# Side-chain swaps in a minibinder against a DUF1911 protein

The target was the DUF1911 domain-containing protein from *Citrobacter rodentium*.

Target sequence: MSENFQVRDSRRDKAYFDKWIEFQQKAILEDKNDIDSIPIQHRILAQLSSIHDYILSVCIMKYGRGDPVSSFSDELKELAQIRKLFNEKFNSLTELSDQTKKMYSKLTLYLYYDFFCWLGFLYCSGGKKSDFLEVLDLFGHKGEDALLDHVAVLLGDTNRSIASNNTLVYGKKYKPLLDVILASENDRPALMKKFVEGWYRSMKPAAWHGNDKGGEGAYFGYWCFEAALVVNLLNIDDSSFKDNVYYPKDMIIKR

Starting binder sequence: FDPDVFDGVRDKLMEDYGKIQAQHKNGEIDDEEKNEKVGKAQKKFHRNAIIEQYKEDQRNKKKQ

Backbone model:
């Protein structure tokens, strides 16, 4: 831990983040070690899904604590390994109910948000084209959503077919962000400002919404990682919205 | 971590998923709303599992 880091997230103190980061790191280790001992196949998937959540929550809490994103490389590598194992189990396990298969096959709002969070952290931690392509392959859902397809192409997946711009799984929330990508360079800062300003309200259906008022441990941070990734990919001038409380400004790579 | 804690929180997830499926089949919610609710239930499961495990760990430490 660098002594120069100040807590970025004013909704909690360093002690809160230290405690929950440490406990989640313990959970990740223990749950990984137990996975081969689980006798019930849907529990295997549930536990792998939980490890994914804990790894990203650790990264988000580290960001809120003030850690440099460049220090998240081990967590992101571990996340790729967990997603690879999840996909292998999902495809090879023979006793999964249809209900379980359907539940884990959907591009949920939780996964949609994780797409930007994961790739945003990877971008800021020095990820290369091959790293992005690996994550995009592990994530899947190619062709299901125009915004995710456009972002994937900007990350270097240049052979990807992009879904029609009217194909958005969460159009009410994310059409404005697709509009940023489709706009001229000169229009992008104003459109991104509008997206960031409306972001928290638009995410009311997210499970984490309002969790700063929930029980201890519920809150991990409110960050518009979507904006950070797209600002980086398109070199958008963020001066008009960089002080917005939801904008993770320290994830922007200066050129 | 404690399998009984994990199973209790996971049973709630599966109950919620069943209700969401029924709402969608009955036309009460569309595809986007279904996806939102499923994701919400999954995220709640993960958060509740870690929180309940922390509470159990703290109770066991106090009993030491």
């Amino acid at each position: 831990m660098s002594e120069n880091f100040q807590v970025r997230d004013s909704r909690r103190d360093k002690a809160y983040f230290d405690k929950w980061i440490e406990f989640q790191q313990k959970a990740i280790l223990e749950d990984k070690n137990d996975i081969d001992s689980i006798p019930i196949q849907h529990r295997i998937l549930a536990q792998l899904s939980s490890i994914h959540d804990y790894i990203l929550s650790v990264c988000i809490m580290k960001y809120g604590r003030g850690d440099p994103v460049s220090s998240f490389s081990d967590e992101l590598k571990e996340l790729a390994q967990i997603r690879k194992l999840f996909n292998e189990k999902f495809n090879s396990l023979t006793e999964l109910s249809d209900q379980t298969k359907k539940m884990y096959s959907k591009l949920t709002l939780y996964l949609y948000y994780d797409f930007f969070c994961w790739l945003g952290f990877l971008y800021c931690s020095g990820g290369k084209k091959s790293d992005f392509l690996e994550v995009l392959d592990l994530f899947g859902h190619k062709g299901e959503d125009a915004l995710l397809d456009h972002v994937a192409v900007l990350l270097g997946d240049t052979n990807r077919s992009i879904a029609s711009n009217n194909t958005l799984v969460y159009g009410k929330k994310y059409k404005p962000l697709l509009d940023v990508i489709l706009a001229s360079e000169n229009d992008r800062p104003a459109l991104m400002k509008k997206f960031v300003e409306g972001w928290y309200r638009s995410m009311k259906p997210a499970a984490w919404h309002g969790n700063d008022k929930g029980g201890e441990g519920a809150y991990f941070g409110y960050w518009c990682f979507e904006a950070a990734l797209v600002v980086n990919l398109l070199n958008i001038d963020d001066s008009s919205f960089k002080d917005n409380v939801y904008y993770p400004k320290d994830m922007i790579i200066k050129r | 971590f404690d399998p009984d804690v994990f199973d209790g929180v996971r049973d709630k997830l599966m109950e919620d998923y069943g209700k969401i499926q029924a709402q969608h089949k009955n036309g009460e919610i569309d595809d986007e709303e279904k996806n939102e609710k499923v994701g919400k239930a999954q995220k709640k499961f993960h958060r509740n599992a870690i929180i309940e495990q922390y509470k159990e760990d703290q109770r066991n430490k106090k009993k030491q």

All structures and changes in binding described here were computed rather than measured.

## Along the second helix

Step 1 introduced Met14Glu + Arg47Leu into the starting design, the first parent. Binder Met14 had rested on target Met103. Binder Arg47 had paired with target Asp53, hydrogen-bonded to Gln24 and the Gly217 backbone, and touched Phe220. Modeling suggested that the swaps loosened binding, so the parent was kept. The variant could not be placed reliably. Losing arginine's polar network or putting a charge against methionine could each have been costly.

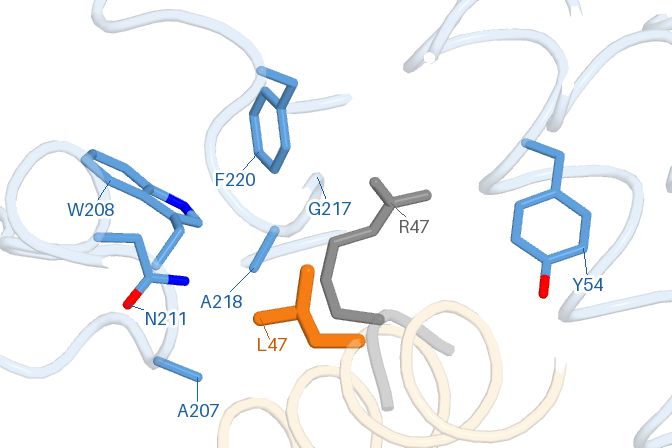
Arg47Leu near target Tyr54, Gly217 and Phe220, with the old side chain gray, the new one orange and target residues blue. Here and below, any dashes link polar atoms that lie close in one sampled model; only those that persist from model to model count as bonds in the text.

Step 2 tried Lys34Phe + Gly39Ser + Ile50Trp. The lysine had sat near like-charged target Lys106, the glycine had grazed target Thr108 and Tyr110, and the isoleucine had nestled against target Phe23, Gln24 and Tyr54. Predicted affinity declined, and the parent stayed. No dependable binding geometry emerged. Larger side chains at 39 and 50 may have crowded the interface, but neither was tested alone.

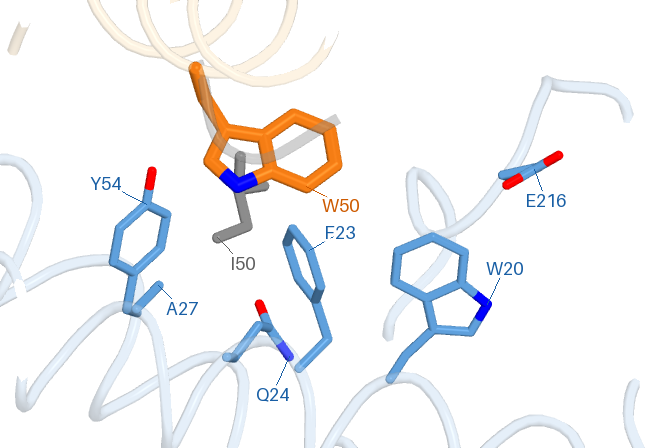
Ile50Trp among target Trp20, Phe23, Gln24 and Tyr54.

Step 3 made the swap Gln53Arg, where glutamine had leaned on target Phe23. The variant showed a computed gain in affinity and became the parent. Binder Arg53 kept that contact, reached target Ala27, and formed salt bridges with Glu30 and Asp31. Arginine probably suited this site because its long stem could cover nonpolar surface while its positive tip met two neighboring carboxylates.

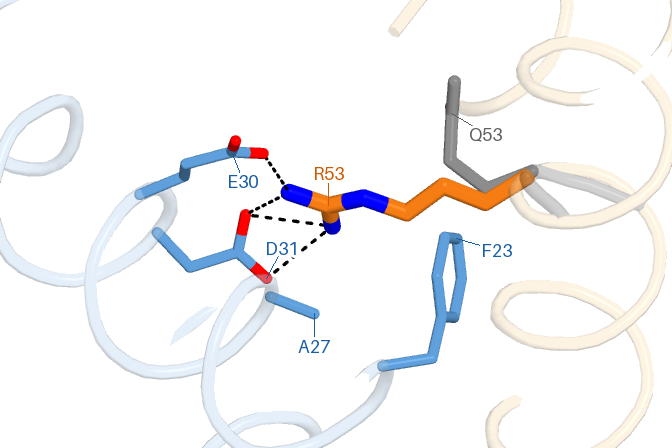
Gln53Arg beside target Phe23, Ala27, Glu30 and Asp31.

Step 4 tested His46Leu. The histidine had packed against target Ser49, Ser50 and Asp53, hydrogen-bonding to both serines and, through its backbone, to target Tyr54. The predicted outcome was essentially unchanged affinity, and the parent was retained. Leucine kept the packing without the hydrogen bonds, suggesting that filling this space mattered more than polarity.

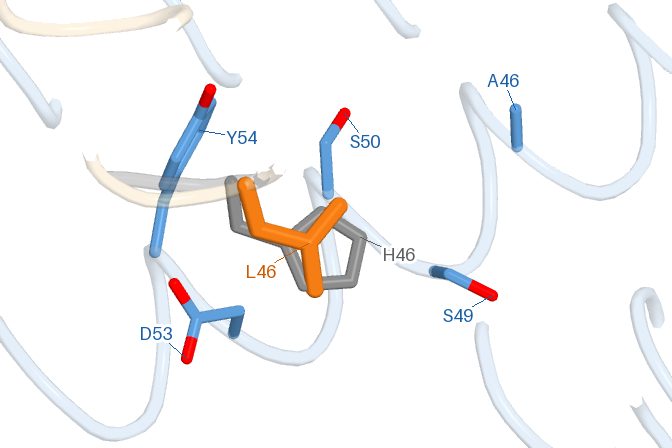
His46Leu against target Ser49, Ser50, Asp53 and Tyr54.

Step 5 combined Lys34Leu + Asn35Leu. The lysine had lain close to target Lys106, and the asparagine against target Tyr170. Tighter binding was computed, and both swaps were carried forward. Binder Leu34 only brushed target Lys106, while binder Leu35 packed against target Lys106 and Tyr170. Relief of charge repulsion and added nonpolar contact were both plausible causes, which this step could not separate.

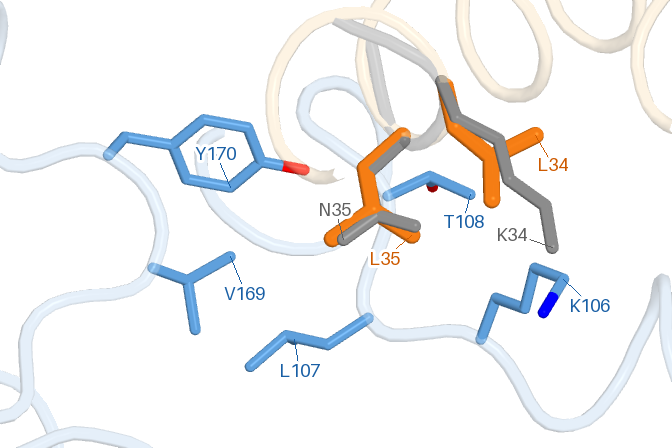
Lys34Leu + Asn35Leu near target Lys106, Thr108 and Tyr170.

## Around target Phe23

Step 6 introduced His46Ala + Ile51Asp + Arg53His. The histidine had bonded to target Ser49 and Ser50, the isoleucine had covered target Gly217 and Ala218, and the arginine had bridged target Glu30 and Asp31. Modeling suggested much looser binding than the parent's, and the swaps were dropped. No trustworthy arrangement of the complex was found. The combination plausibly left a cavity at 46, put a charge on a packing surface at 51, and gave up the salt bridges at 53.

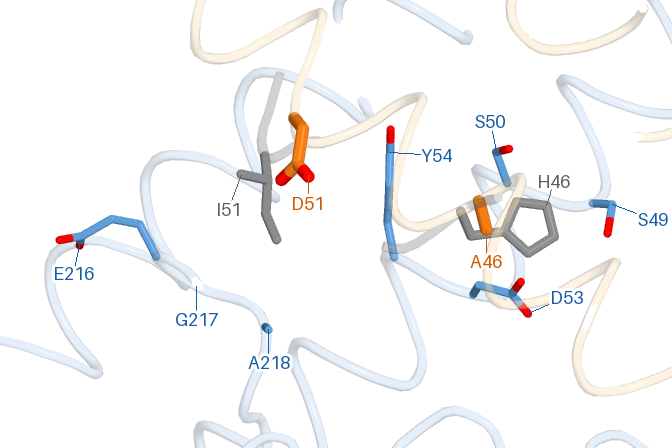
His46Ala + Ile51Asp with target Ser49, Ser50, Gly217 and Ala218.

Step 7 tried Asp57Leu, where aspartate had touched target Phe23 and formed a salt bridge with Lys26. Predicted affinity hardly departed from that of the parent, which stayed. Leucine retained only the contact with target Phe23. The salt bridge apparently contributed little, as is common for exposed ion pairs, or nonpolar packing offset its loss.

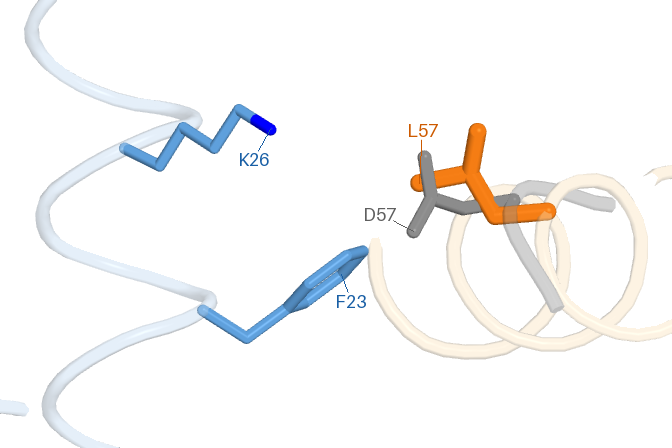
Asp57Leu beside target Phe23 and Lys26.

Step 8 combined Leu13Arg + Arg53Val + Tyr54Ala. The leucine had contacted target Met103, the arginine had spanned target Phe23, Ala27, Glu30 and Asp31, and the tyrosine had lain against target Lys19, Trp20 and Phe23. The variant showed a large computed loss in affinity and was set aside. Its position on the target was uncertain. Shortening two neighboring side chains probably sacrificed charge pairing and aromatic packing, although the new charge at 13 could also have contributed.

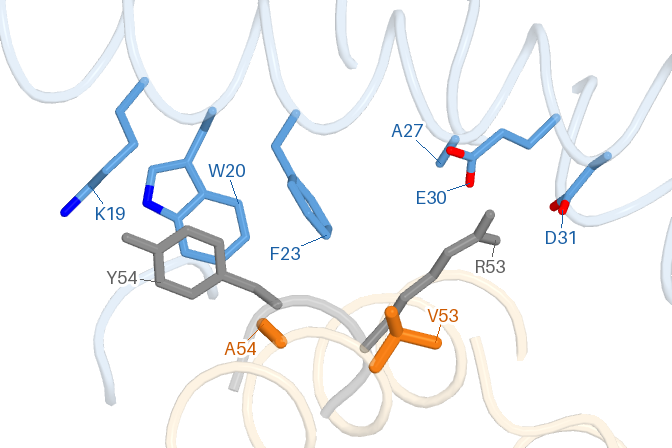
Arg53Val + Tyr54Ala, laid onto the parent's pose, near target Trp20, Phe23, Glu30 and Asp31.

## The first helix and the face toward the target's loops

Step 9 tested His24Tyr, at a first-helix position with no stable target contact. The predicted outcome was a loss of affinity, so the parent was kept. Tyrosine made no lasting contact either. Elsewhere, contacts shifted: binder His46, for instance, traded a hydrogen bond to target Ser50 for one to Asp53. These indirect changes did not clearly explain the result.

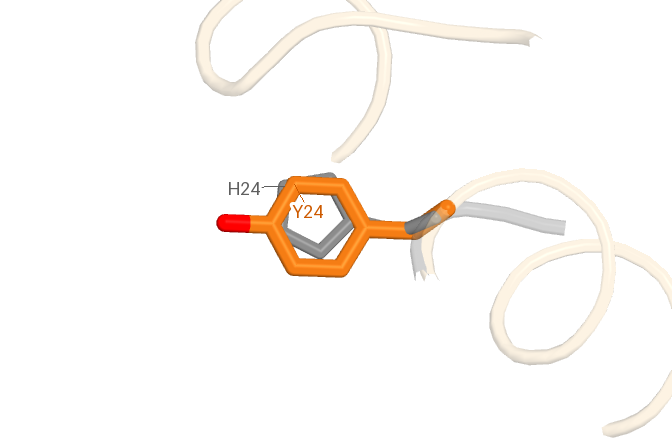
His24Tyr, with no target residue close enough to be drawn.

Step 10 paired His24Tyr + Leu35Asn. The histidine had no steady partner, whereas the leucine had rested on target Lys106 and Tyr170. Weaker binding was computed, and the parent remained. The restored asparagine touched only target Tyr170. Because His24Tyr had been unfavorable alone, the decline could not be assigned to that reduced packing.

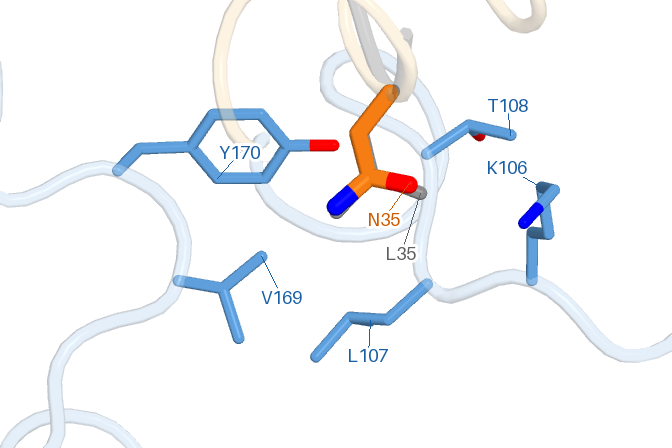
Leu35Asn near target Lys106, Val169 and Tyr170.

Step 11 introduced Arg10Glu + Gly39Ser + Arg47Ser. Binder Arg10 had touched target Ala46 and like-charged Arg43 and bonded to Gln47. The glycine had skimmed target Thr108 and Tyr110, and binder Arg47 had engaged target Gln24, Gly217 and Ala218. The modeled complex suggested far looser binding, and the swaps were discarded.

Binder Glu10 gained a salt bridge with target Arg43, and binder Ser39 bonded to the backbone of target Leu109. Binder Ser47, however, held no steady contact, and some packing elsewhere disappeared. The new polar pairs apparently could not compensate, though no single swap could be blamed.

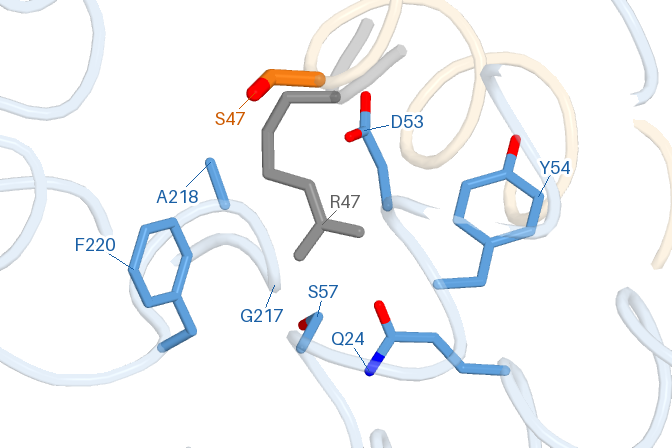
Arg47Ser among target Gln24, Asp53, Gly217 and Ala218.

Step 12 tried Phe6Ile + Arg47Lys. In this parent, the phenylalanine had no persistent target contact, while the arginine had bonded to target Gln24 and the Gly217 backbone and touched Ala218. Predicted affinity fell below that of the parent, which was retained. Binder Ile6 found no steady partner, and Lys47 kept only the packing on target Ala218. Binder Ile51 also lost its hold on target Gly217 and Ala218. Positive charge alone seemed insufficient at 47, perhaps because lysine lacks arginine's spread of hydrogen-bond donors, but an effect of Phe6Ile remained possible.

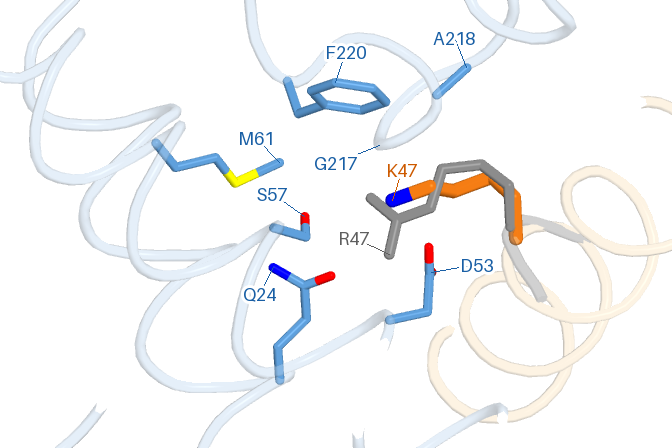
Arg47Lys near target Gln24, Asp53, Gly217 and Ala218.

Step 13 combined Val9Leu + His24Tyr + Leu35Asn. Neither the valine nor the histidine had consistently touched the target, while binder Leu35 had contacted target Lys106 and Tyr170. The variant showed a computed gain in affinity and became the parent, with all three swaps.

Binder Leu9 and Tyr24 made no steady target contacts, and Asn35 touched only target Tyr170. This variant differed from that of step 10 solely by Val9Leu, which therefore accounted for the reversal in this background. The larger side chain may have adjusted packing within the binder. Consistent with that idea, binder Phe6, Arg10 and Val38 gained contacts with target Ala46, Thr100 and Lys106, respectively.

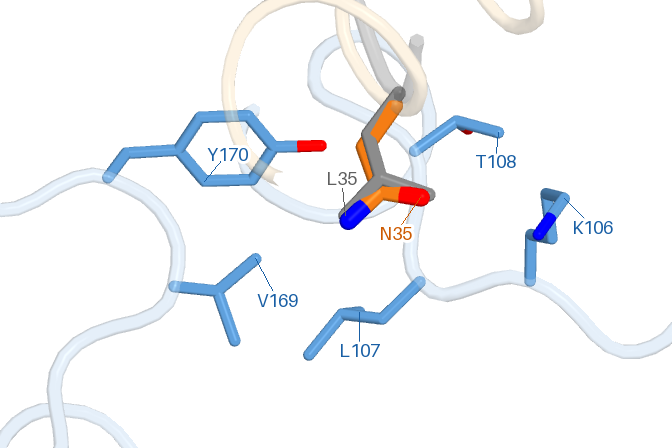
Leu35Asn beside target Lys106, Thr108 and Tyr170.

## Around target Arg43

Step 14 made the swap Pro3Ala, where proline had only grazed target Arg43. The predicted outcome was no appreciable change in affinity, and the parent stayed. Alanine touched the same residue just as lightly, suggesting that this peripheral position contributed little.

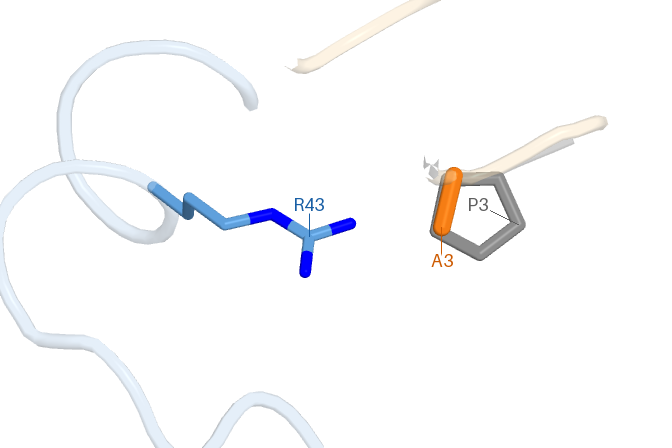
Pro3Ala near target Arg43.

Step 15 tested Arg10Met. The arginine had packed against target His42 and hydrogen-bonded to Thr100. Computed binding was practically unaltered, so the swap was not kept. Methionine lost the hydrogen bond but lay against target His42, Arg43 and Ala46. Broader packing plausibly balanced the missing polar contact.

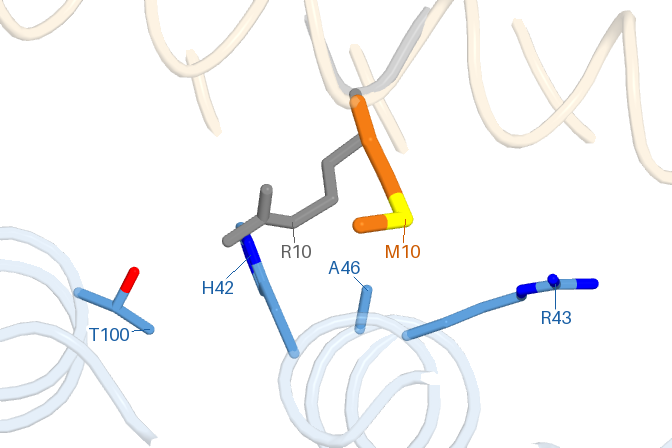
Arg10Met among target His42, Arg43, Ala46 and Thr100.

## The interface as a whole

The best design came from step 13 and differed from the start by Val9Leu + His24Tyr + Lys34Leu + Gln53Arg. It was predicted to bind far better than the starting binder, with a confidently modeled interface.

Final binder sequence: FDPDVFDGLRDKLMEDYGKIQAQYKNGEIDDEELNEKVGKAQKKFHRNAIIERYKEDQRNKKKQ

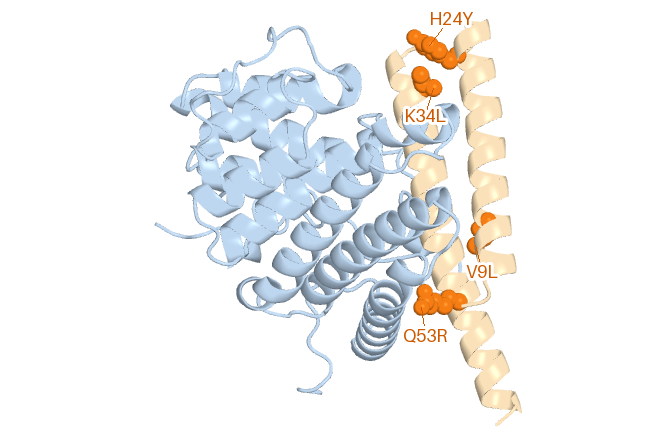
The whole final complex, with the target pale blue, the binder pale orange and side chains that differ from the start as orange spheres.

The predictions favored an interface carried mainly by the binder's second helix. The clearest preference was for arginine at 53, reaching past target Phe23 to Glu30 and Asp31. Arginine also appeared preferable at 47, facing target Gln24, Asp53 and Gly217, although it was never swapped alone. Binder Ile50, Ile51 and Tyr54 supplied nonpolar and aromatic packing, while position 46 accepted histidine or leucine. Binder Lys43 paired with target Asp53, and binder Glu32 and Glu36 with target Lys173, but these positions went untested.

The favored design also placed uncharged Leu34 beside target Lys106 and nonpolar Leu13 and Met14 against target Met103. Leucine at binder position 9 seemed to help indirectly, whereas positions 3, 10 and 57 tolerated the nonpolar swaps tried. The predictions argued against His24Tyr on its own, and against combinations that replaced binder Arg47, shortened Arg53 or Tyr54, enlarged Gly39 or Ile50, or put charges at packing positions 13, 14 and 51.